# A nanobody against a glucose-family PTS IIA component

The starting design was a nanobody modelled against the IIA component of a glucose-subfamily phosphotransferase system from Bacillota. Nothing was measured at the bench: the structures and all effects on binding were computed.

Target: MFNFFKKKEELKNNIVVNDDAIVAIADGQLIDVTTVPDPVFAEKMMGDSVAFTYDGDKVVLCSPANGELSVLFPTGHAFGITTKRGVELLVHCGVNTVEANGDGFTVLSKKQGDSVKAGDPIVEVDLKKLRAKYNMSTMLVVTNANAQTIQFIEPTTVKLGQSIIK

Starting nanobody: QVQLQESGGGLVQAGGSLRLSCAASGNSFELNALGWYRQAPGKEREFVAAINRKGLTFYADSVKGRFTISRDNAKNTVYLQMNSLKPEDTAVYYCASYILRYWGQGTQVTVSS

Predicted structure:
């Protein structure tokens, strides 16, 4: 009996993907970012991107890739992942949600600078509270493709850890 | 954490030109989409132009064809070349980081008729 190895099998969400993978950050709907009511995101001013919507009163947003949590906004509304290939990914939860000043966002156990795996929980979002004031579409933006070819799949229902690139 | 400092404003006659500069510092996410807003007295702040790290540009309709935004990534500096200036362009011009919704102190542009 090798019980002393149980810690490795207690990985959250139990998702194992290669270092090139970019995956859905929660269960939900992948949608065309051009439908988001914010020209910064809808016109892709920061890079190629997709958006997600979620049902329910809460959601946990997870890392879309293996890499480093290179930026974690203290308000919890956005975070950045730098992949092992040097691709920079921004996850921005909601439109204008920096104005919530952290209300409705709970930063979980990961901190800025931490190593992350795809599917690692980053922030819990109180959608019921935030929908009272904000459009809660979440944007996943490739802010630096680092010379990689990244093509997103077409809009569809997705599950946490499902690949969202072709 | 992001720092934005505008310069280059001034008084100019209608039809003239000015070039604004914005020196920026911050991490790569904060510096990705930079640009300019402006605010005339008694009016709301309005979008003027933006540029991303790859050089893709975006303009308000009111300035398209007259203003050109550019950036020097090595210097982390964004420029706004303003040609064919009109009295309606009179405003305080703010450099902006779009992710943070953060502005600099602003630089005054005054276009006399």
């Amino acid at each position: 009996m090798f019980n002393f190895f149980k810690k490795k099998e207690e990985l959250k969400n139990n998702i194992v993907v290669n270092d090139d993978a970019i995956v859905a950050i929660a269960d939900g709907q992948l949608i065309d970012v051009t439908t988001v009511p914010d020209p910064v995101f809808a016109e892709k001013m920061m890079g190629d991107s997709v958006a997600f919507t979620y049902d329910g009163d809460k959601v946990v947003l997870c890392s879309p890739a293996n890499g480093e949590l290179s930026v974690l906004f203290p308000t919890g509304h956005a975070f950045g992942i730098t992949t092992k290939r040097g691709v920079e990914l921004l996850v921005h939860c909601g439109v204008n949600t920096v104005e919530a000043n952290g209300d409705g966002f709970t930063v979980l156990s990961k901190k800025q600078g931490d190593s992350v795996k795809a599917g690692d929980p980053i922030v819990e979002v109180d959608l019921k509270k935030l929908r009272a004031k904000y459009n809660m579409s979440t944007m996943l933006v490739v802010t630096n493709a680092n010379a990689q070819t990244i093509q997103f799949i077409e809009p569809t229902t997705v599950k946490l850890g499902q690949s969202i690139i072709k | 954490q992001v720092q934005l400092q505008e310069s280059g404003g001034g008084l100019v006659q209608a039809g003239g030109s000015l070039r604004l500069s914005c020196a920026a510092s911050g991490n790569s996410f904060e510096l990705n989409a930079l640009g300019w807003y402006r605010q005339a007295p008694g009016k709301e702040r309005e979008f003027v132009a933006a540029i991303n790290r790859k050089g893709l540009t975006f303009y308000a309709d009111s300035v398209k064809g007259r203003f050109t935004i550019s950036r020097d990534n090595a210097k982390n500096t964004v420029y706004l070349q303003m040609n064919s200036l009109k009295p309606e362009d009179t405003a305080v011009y703010y450099c902006a980081s779009y992710i943070l919704r953060y502005w600099g102190q602003g630089t005054q542009v005054t276009v006399s008729s």

Residues are numbered sequentially along each chain, without an antibody scheme.

The binder covered a largely hydrophobic surface. In CDR1, Phe29 lay against target Val71, Gly80, Glu88, Leu89 and Leu90, while Asn32 and Ala33 met target Met46. Binder Phe47, Asn52 and Phe58 gathered around target Met45. From CDR3, Tyr98 reached target Val40, and Ile99 touched target Met46, Phe73 and Leu90. This design was the first reference, the best so far against which each variant was compared.

## CDR1 and the edges of the site

The verdict on N32H+F58V was essentially unchanged predicted binding. In CDR1, His32 kept the contact with target Met46 but lacked asparagine's hydrogen bond to the target's Thr143 backbone. In CDR2, Val58 still met target Met45 and added Glu43. The pose shifted, loosening binder Phe29, and the pair was not kept.

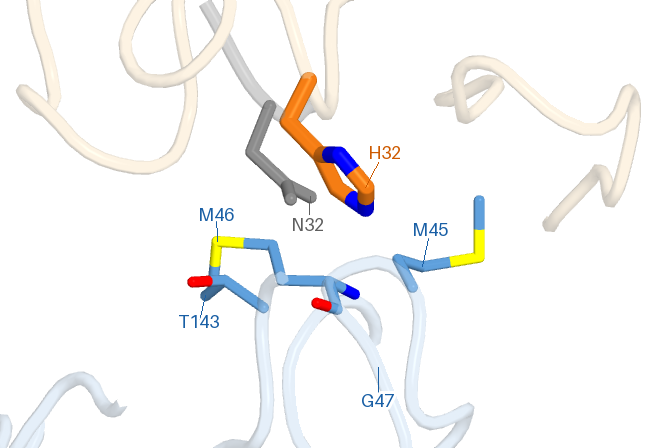
N32H beside target Met45, Met46, Gly47 and Thr143, with the old side chain gray, the new one orange and the target's residues blue. Only one of the repeated predictions is pictured each time, with dashes for its possible hydrogen bonds; some don't hold up in repeat predictions, and the text doesn't count them.

What F29Y did, basically, was leave modelled binding as it was. The tyrosine retained most of the ring's packing and added hydrogen bonds to target Ser70 and the Ile81 backbone. Those bonds may only have repaid the cost of taking a hydroxyl out of water. Phe29 stayed.

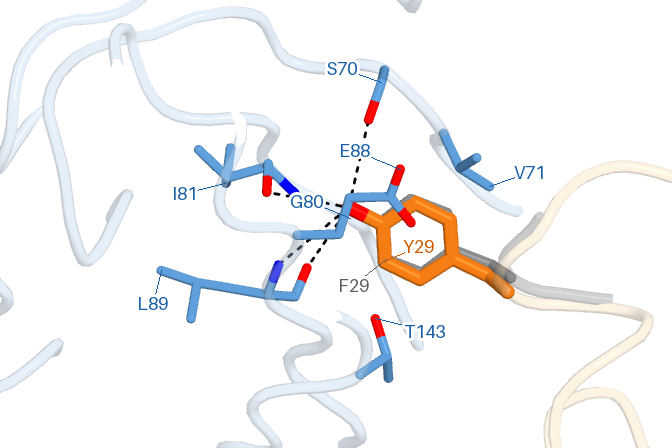
F29Y among target Ser70, Val71, Gly80, Ile81, Glu88, Leu89 and Thr143.

With E30D+L31I in place, the binder was predicted to bind about as before. Neither original CDR1 residue had a steady contact; Asp30 only grazed target Phe73, and Ile31 found no partner. The pose moved, trading some peripheral contacts for others, and the reference stood.

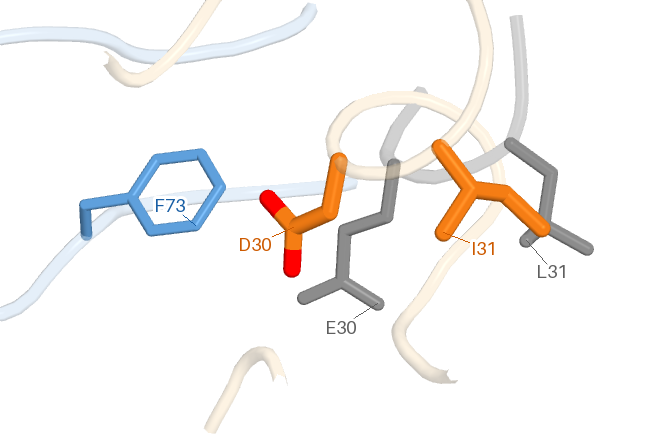
E30D+L31I with target Phe73.

Computationally, the binder carrying F29S+R101K bound comparably to the reference. Serine gave up all the packing of Phe29, and in CDR3 Lys101 stayed against target Val98 but lost arginine's hydrogen bond to target Asn96. Binder Ala33, Asn52 and Leu56 gained packing against target Met45, perhaps compensating. The pair was dropped, but showed that a well-connected ring could be dispensable in this background.

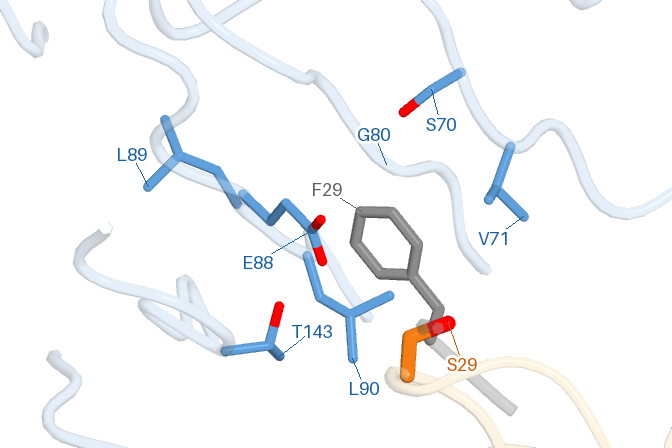
F29S with target Ser70, Val71, Gly80, Glu88, Leu89, Leu90 and Thr143.

## Around target Val40, Met45 and Met46

The A33L form was predicted to grip the target far more tightly. Alanine, in CDR1, had touched only target Met46, whereas leucine reached Val40, Met45 and Met46 together. It probably filled a hydrophobic space that a methyl group left open, outweighing the contacts lost by binder Phe47 and Ile99. This became the reference.

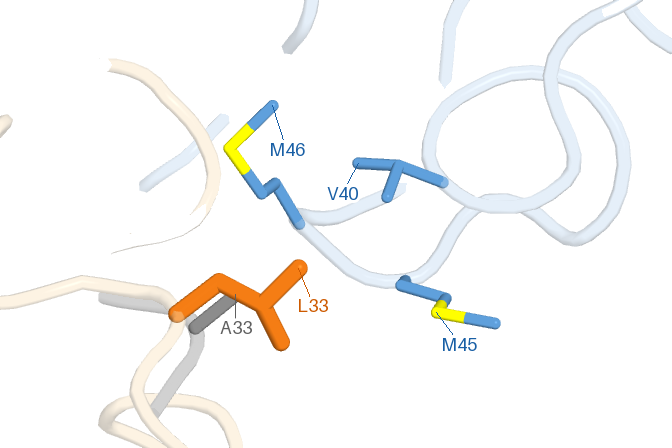
A33L with target Val40, Met45 and Met46.

On the matter of I99L, predicted binding was about the same. Leucine kept the CDR3 contacts with target Phe73 and Leu90 and added Met46, while binder Tyr98 lost target Val40. Either isomer seemed to suit this greasy surface, and Ile99 was retained.

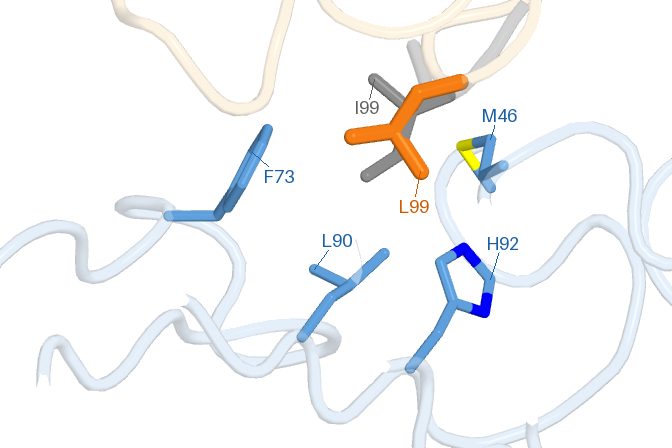
I99L with target Met46, Phe73, Leu90 and His92.

The verdict on N32Q+F58E was reduced binding in the model. Gln32 preserved the packing against target Met46 and Thr143 and added a hydrogen bond to the latter's backbone. Glu58 still touched target Met45 but brought a negative charge close to target Glu43. Repulsion was a plausible cause, though the edits were not separated, and neither was kept.

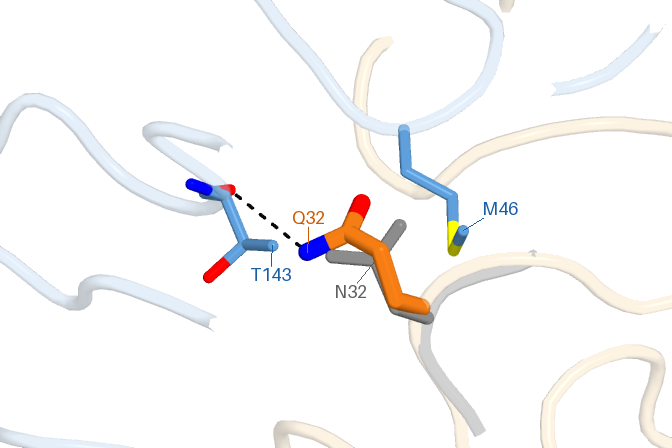
N32Q with target Met46 and Thr143.

## The start of CDR1 and the flanking loops

What N27M+A50G did was sharply reduce predicted binding. Asn27 had rested on target Val71, and methionine found no steady partner. Position 50, in CDR2, made no lasting contact as either residue, although glycine could have loosened the binder's own structure. The pose shifted, binder Phe29 left target Gly80, Leu89 and Leu90, and the variant was discarded.

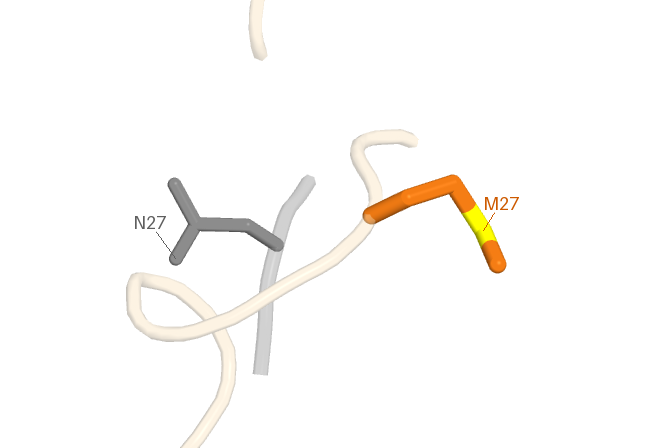
N27M with the old binder laid onto the new pose and no target residue near enough to draw.

With S28I+Y98L, the binder was expected to bind more tightly. Ser28 had only brushed target Glu88, and Ile28 lightly touched both Glu88 and Val71. In CDR3, Leu98 met target Val40 as tyrosine had. Binder Phe29 gained target Phe73 and Thr143, while binder Ile99 exchanged Phe73 and Leu90 for Phe41. The aliphatic side chains may have settled the loops better, but neither could be credited alone. Both were carried forward.

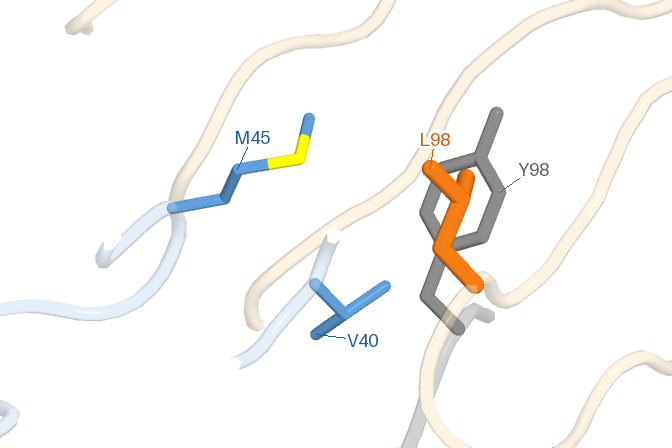
Y98L with target Val40 and Met45.

In the calculations, the binder carrying I28F+N32D bound very unfavorably compared with the reference. Phe28 packed more fully against target Val71 and Glu88, and Asp32 still touched target Met46, so the contacts did not explain the drop. A carboxylate beside methionine or an oversized ring could each have been costly. Neither edit was kept.

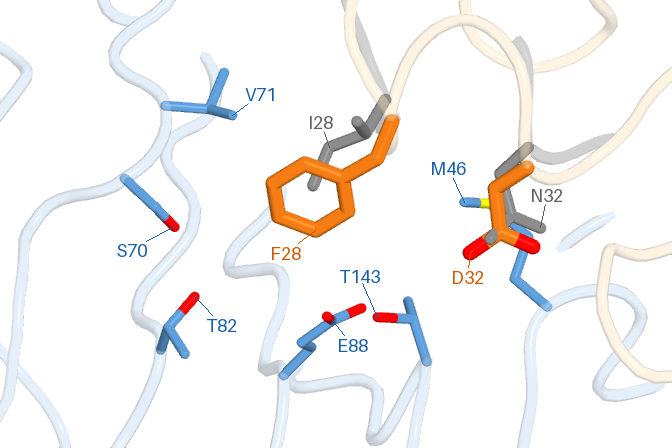
I28F+N32D with target Met46, Ser70, Val71, Thr82, Glu88 and Thr143.

The N27M form, this time without a second edit, was modelled to grip less tightly. Again position 27 lost target Val71, and again binder Phe29 lost target Gly80, Leu89 and Leu90. New CDR3 contacts, including a salt bridge from Arg101 to target Asp38, did not make up for it. The repeated pattern suggested that Asn27 helped position CDR1, and it stayed.

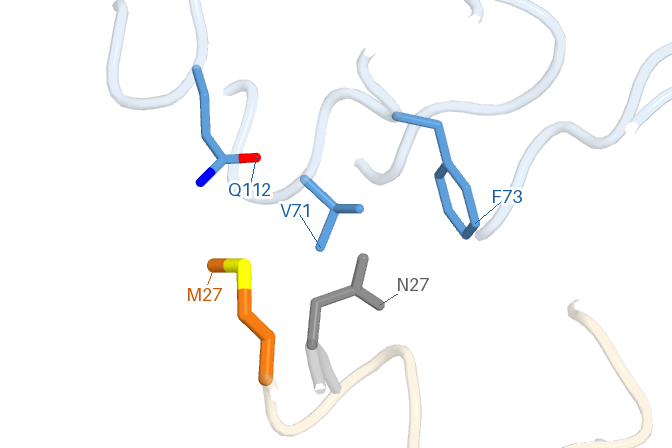
N27M with target Val71, Phe73 and Gln112.

## CDR3 and CDR2 at the rim

As for R101T, computed binding was essentially unaffected. In this reference the arginine only skimmed target Asn96 and Glu99, and threonine did likewise, also brushing target Val98. A long, charged side chain seemed unnecessary here, but with no gain Arg101 remained.

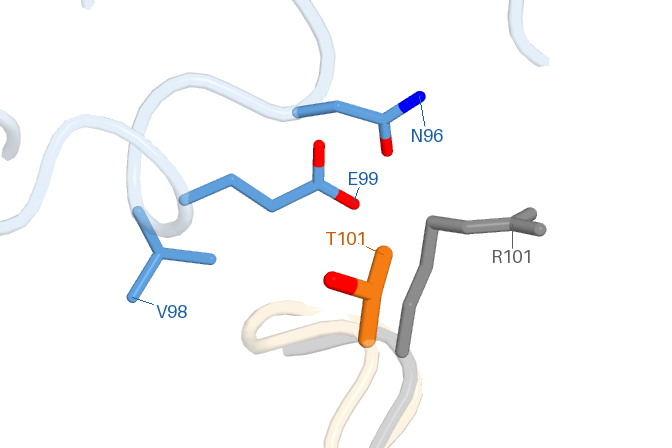
R101T with target Asn96, Val98 and Glu99.

The verdict on N52Y was greatly reduced predicted binding. Asn52, in CDR2, had hydrogen-bonded to the backbone of target Met45. With tyrosine the complex could not be placed reliably, leaving no new contacts to interpret. A bulky ring may not have fitted where the small amide approached the main chain. Asn52 was retained.

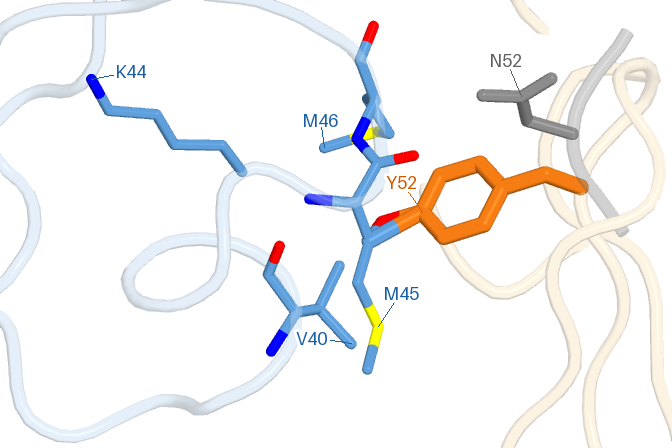
N52Y with target Val40, Lys44, Met45 and Met46.

## CDR1 and the methionine patch

What L31I did on its own was boost predicted binding. Neither leucine nor isoleucine made a steady target contact, so the interface offered no explanation. Beta branching might have shaped the loop, though any benefit had not shown earlier, alongside E30D in the starting design. The variant became the reference.

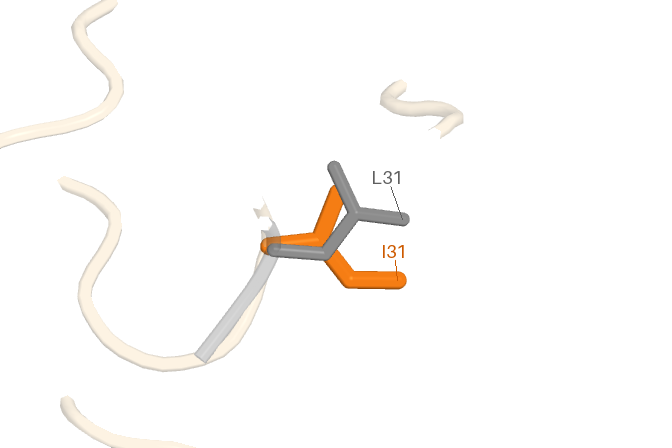
L31I, with no target residue close enough to draw.

Given L33D, the binder was predicted to bind far more loosely. Aspartate kept only target Met46, surrendering Val40 and Met45; the pose shifted and binder Phe29 lost part of its packing. Although close to leucine in shape, aspartate presumably paid heavily for putting a charge among nonpolar side chains. Leu33 stayed.

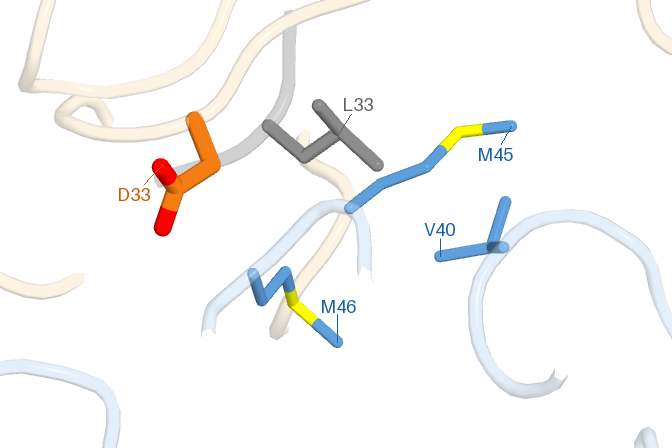
L33D with target Val40, Met45 and Met46.

Computationally, the binder carrying I28S+L33A fared far worse than the reference. Both edits restored starting residues. Ser28 lost isoleucine's packing against target Val71 and merely grazed Glu88, while Ala33 lost target Val40 and only brushed the methionines. The result agreed with the earlier single edits at position 33, though the share of position 28 remained unknown. The pair was not kept.

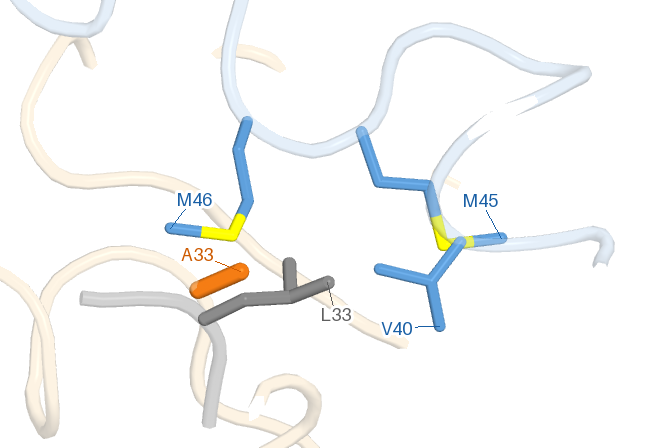
L33A with target Val40, Met45 and Met46.

## What the target wants

The best design carried S28I+L31I+A33L+Y98L. It had a confidently modelled interface and was predicted to bind far better than the start.

Final nanobody: QVQLQESGGGLVQAGGSLRLSCAASGNIFEINLLGWYRQAPGKEREFVAAINRKGLTFYADSVKGRFTISRDNAKNTVYLQMNSLKPEDTAVYYCASLILRYWGQGTQVTVSS

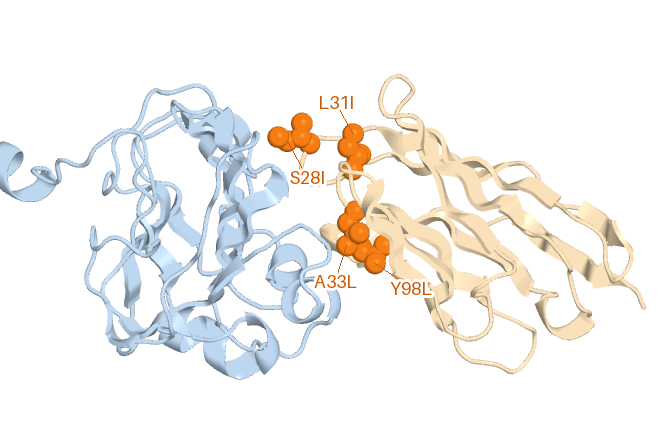
The whole final complex, with the target pale blue, the binder pale orange and the side chains that differ from the start as orange spheres.

Above all, the predictions favored a leucine-sized hydrophobic side chain at binder position 33, spanning target Val40, Met45 and Met46. They also favored keeping two small amides: Asn52 at the target's Met45 backbone and Asn27 against target Val71. Ile28, by target Val71, and Leu98, on target Val40, helped as a pair, and Ile31 helped without a steady contact.

Binder Phe29 made the broadest contact, yet tyrosine was tolerated there, as was serine alongside R101K, both before Leu33 arrived. Position 99 accepted isoleucine or leucine, and position 101 did not need its charge.

The predictions argued against alanine or aspartate at binder position 33, tyrosine at 52 and methionine at 27. Acidic residues at 32, beside target Met46, and at 58, near target Glu43, were also suspect, although each was tried only with another edit.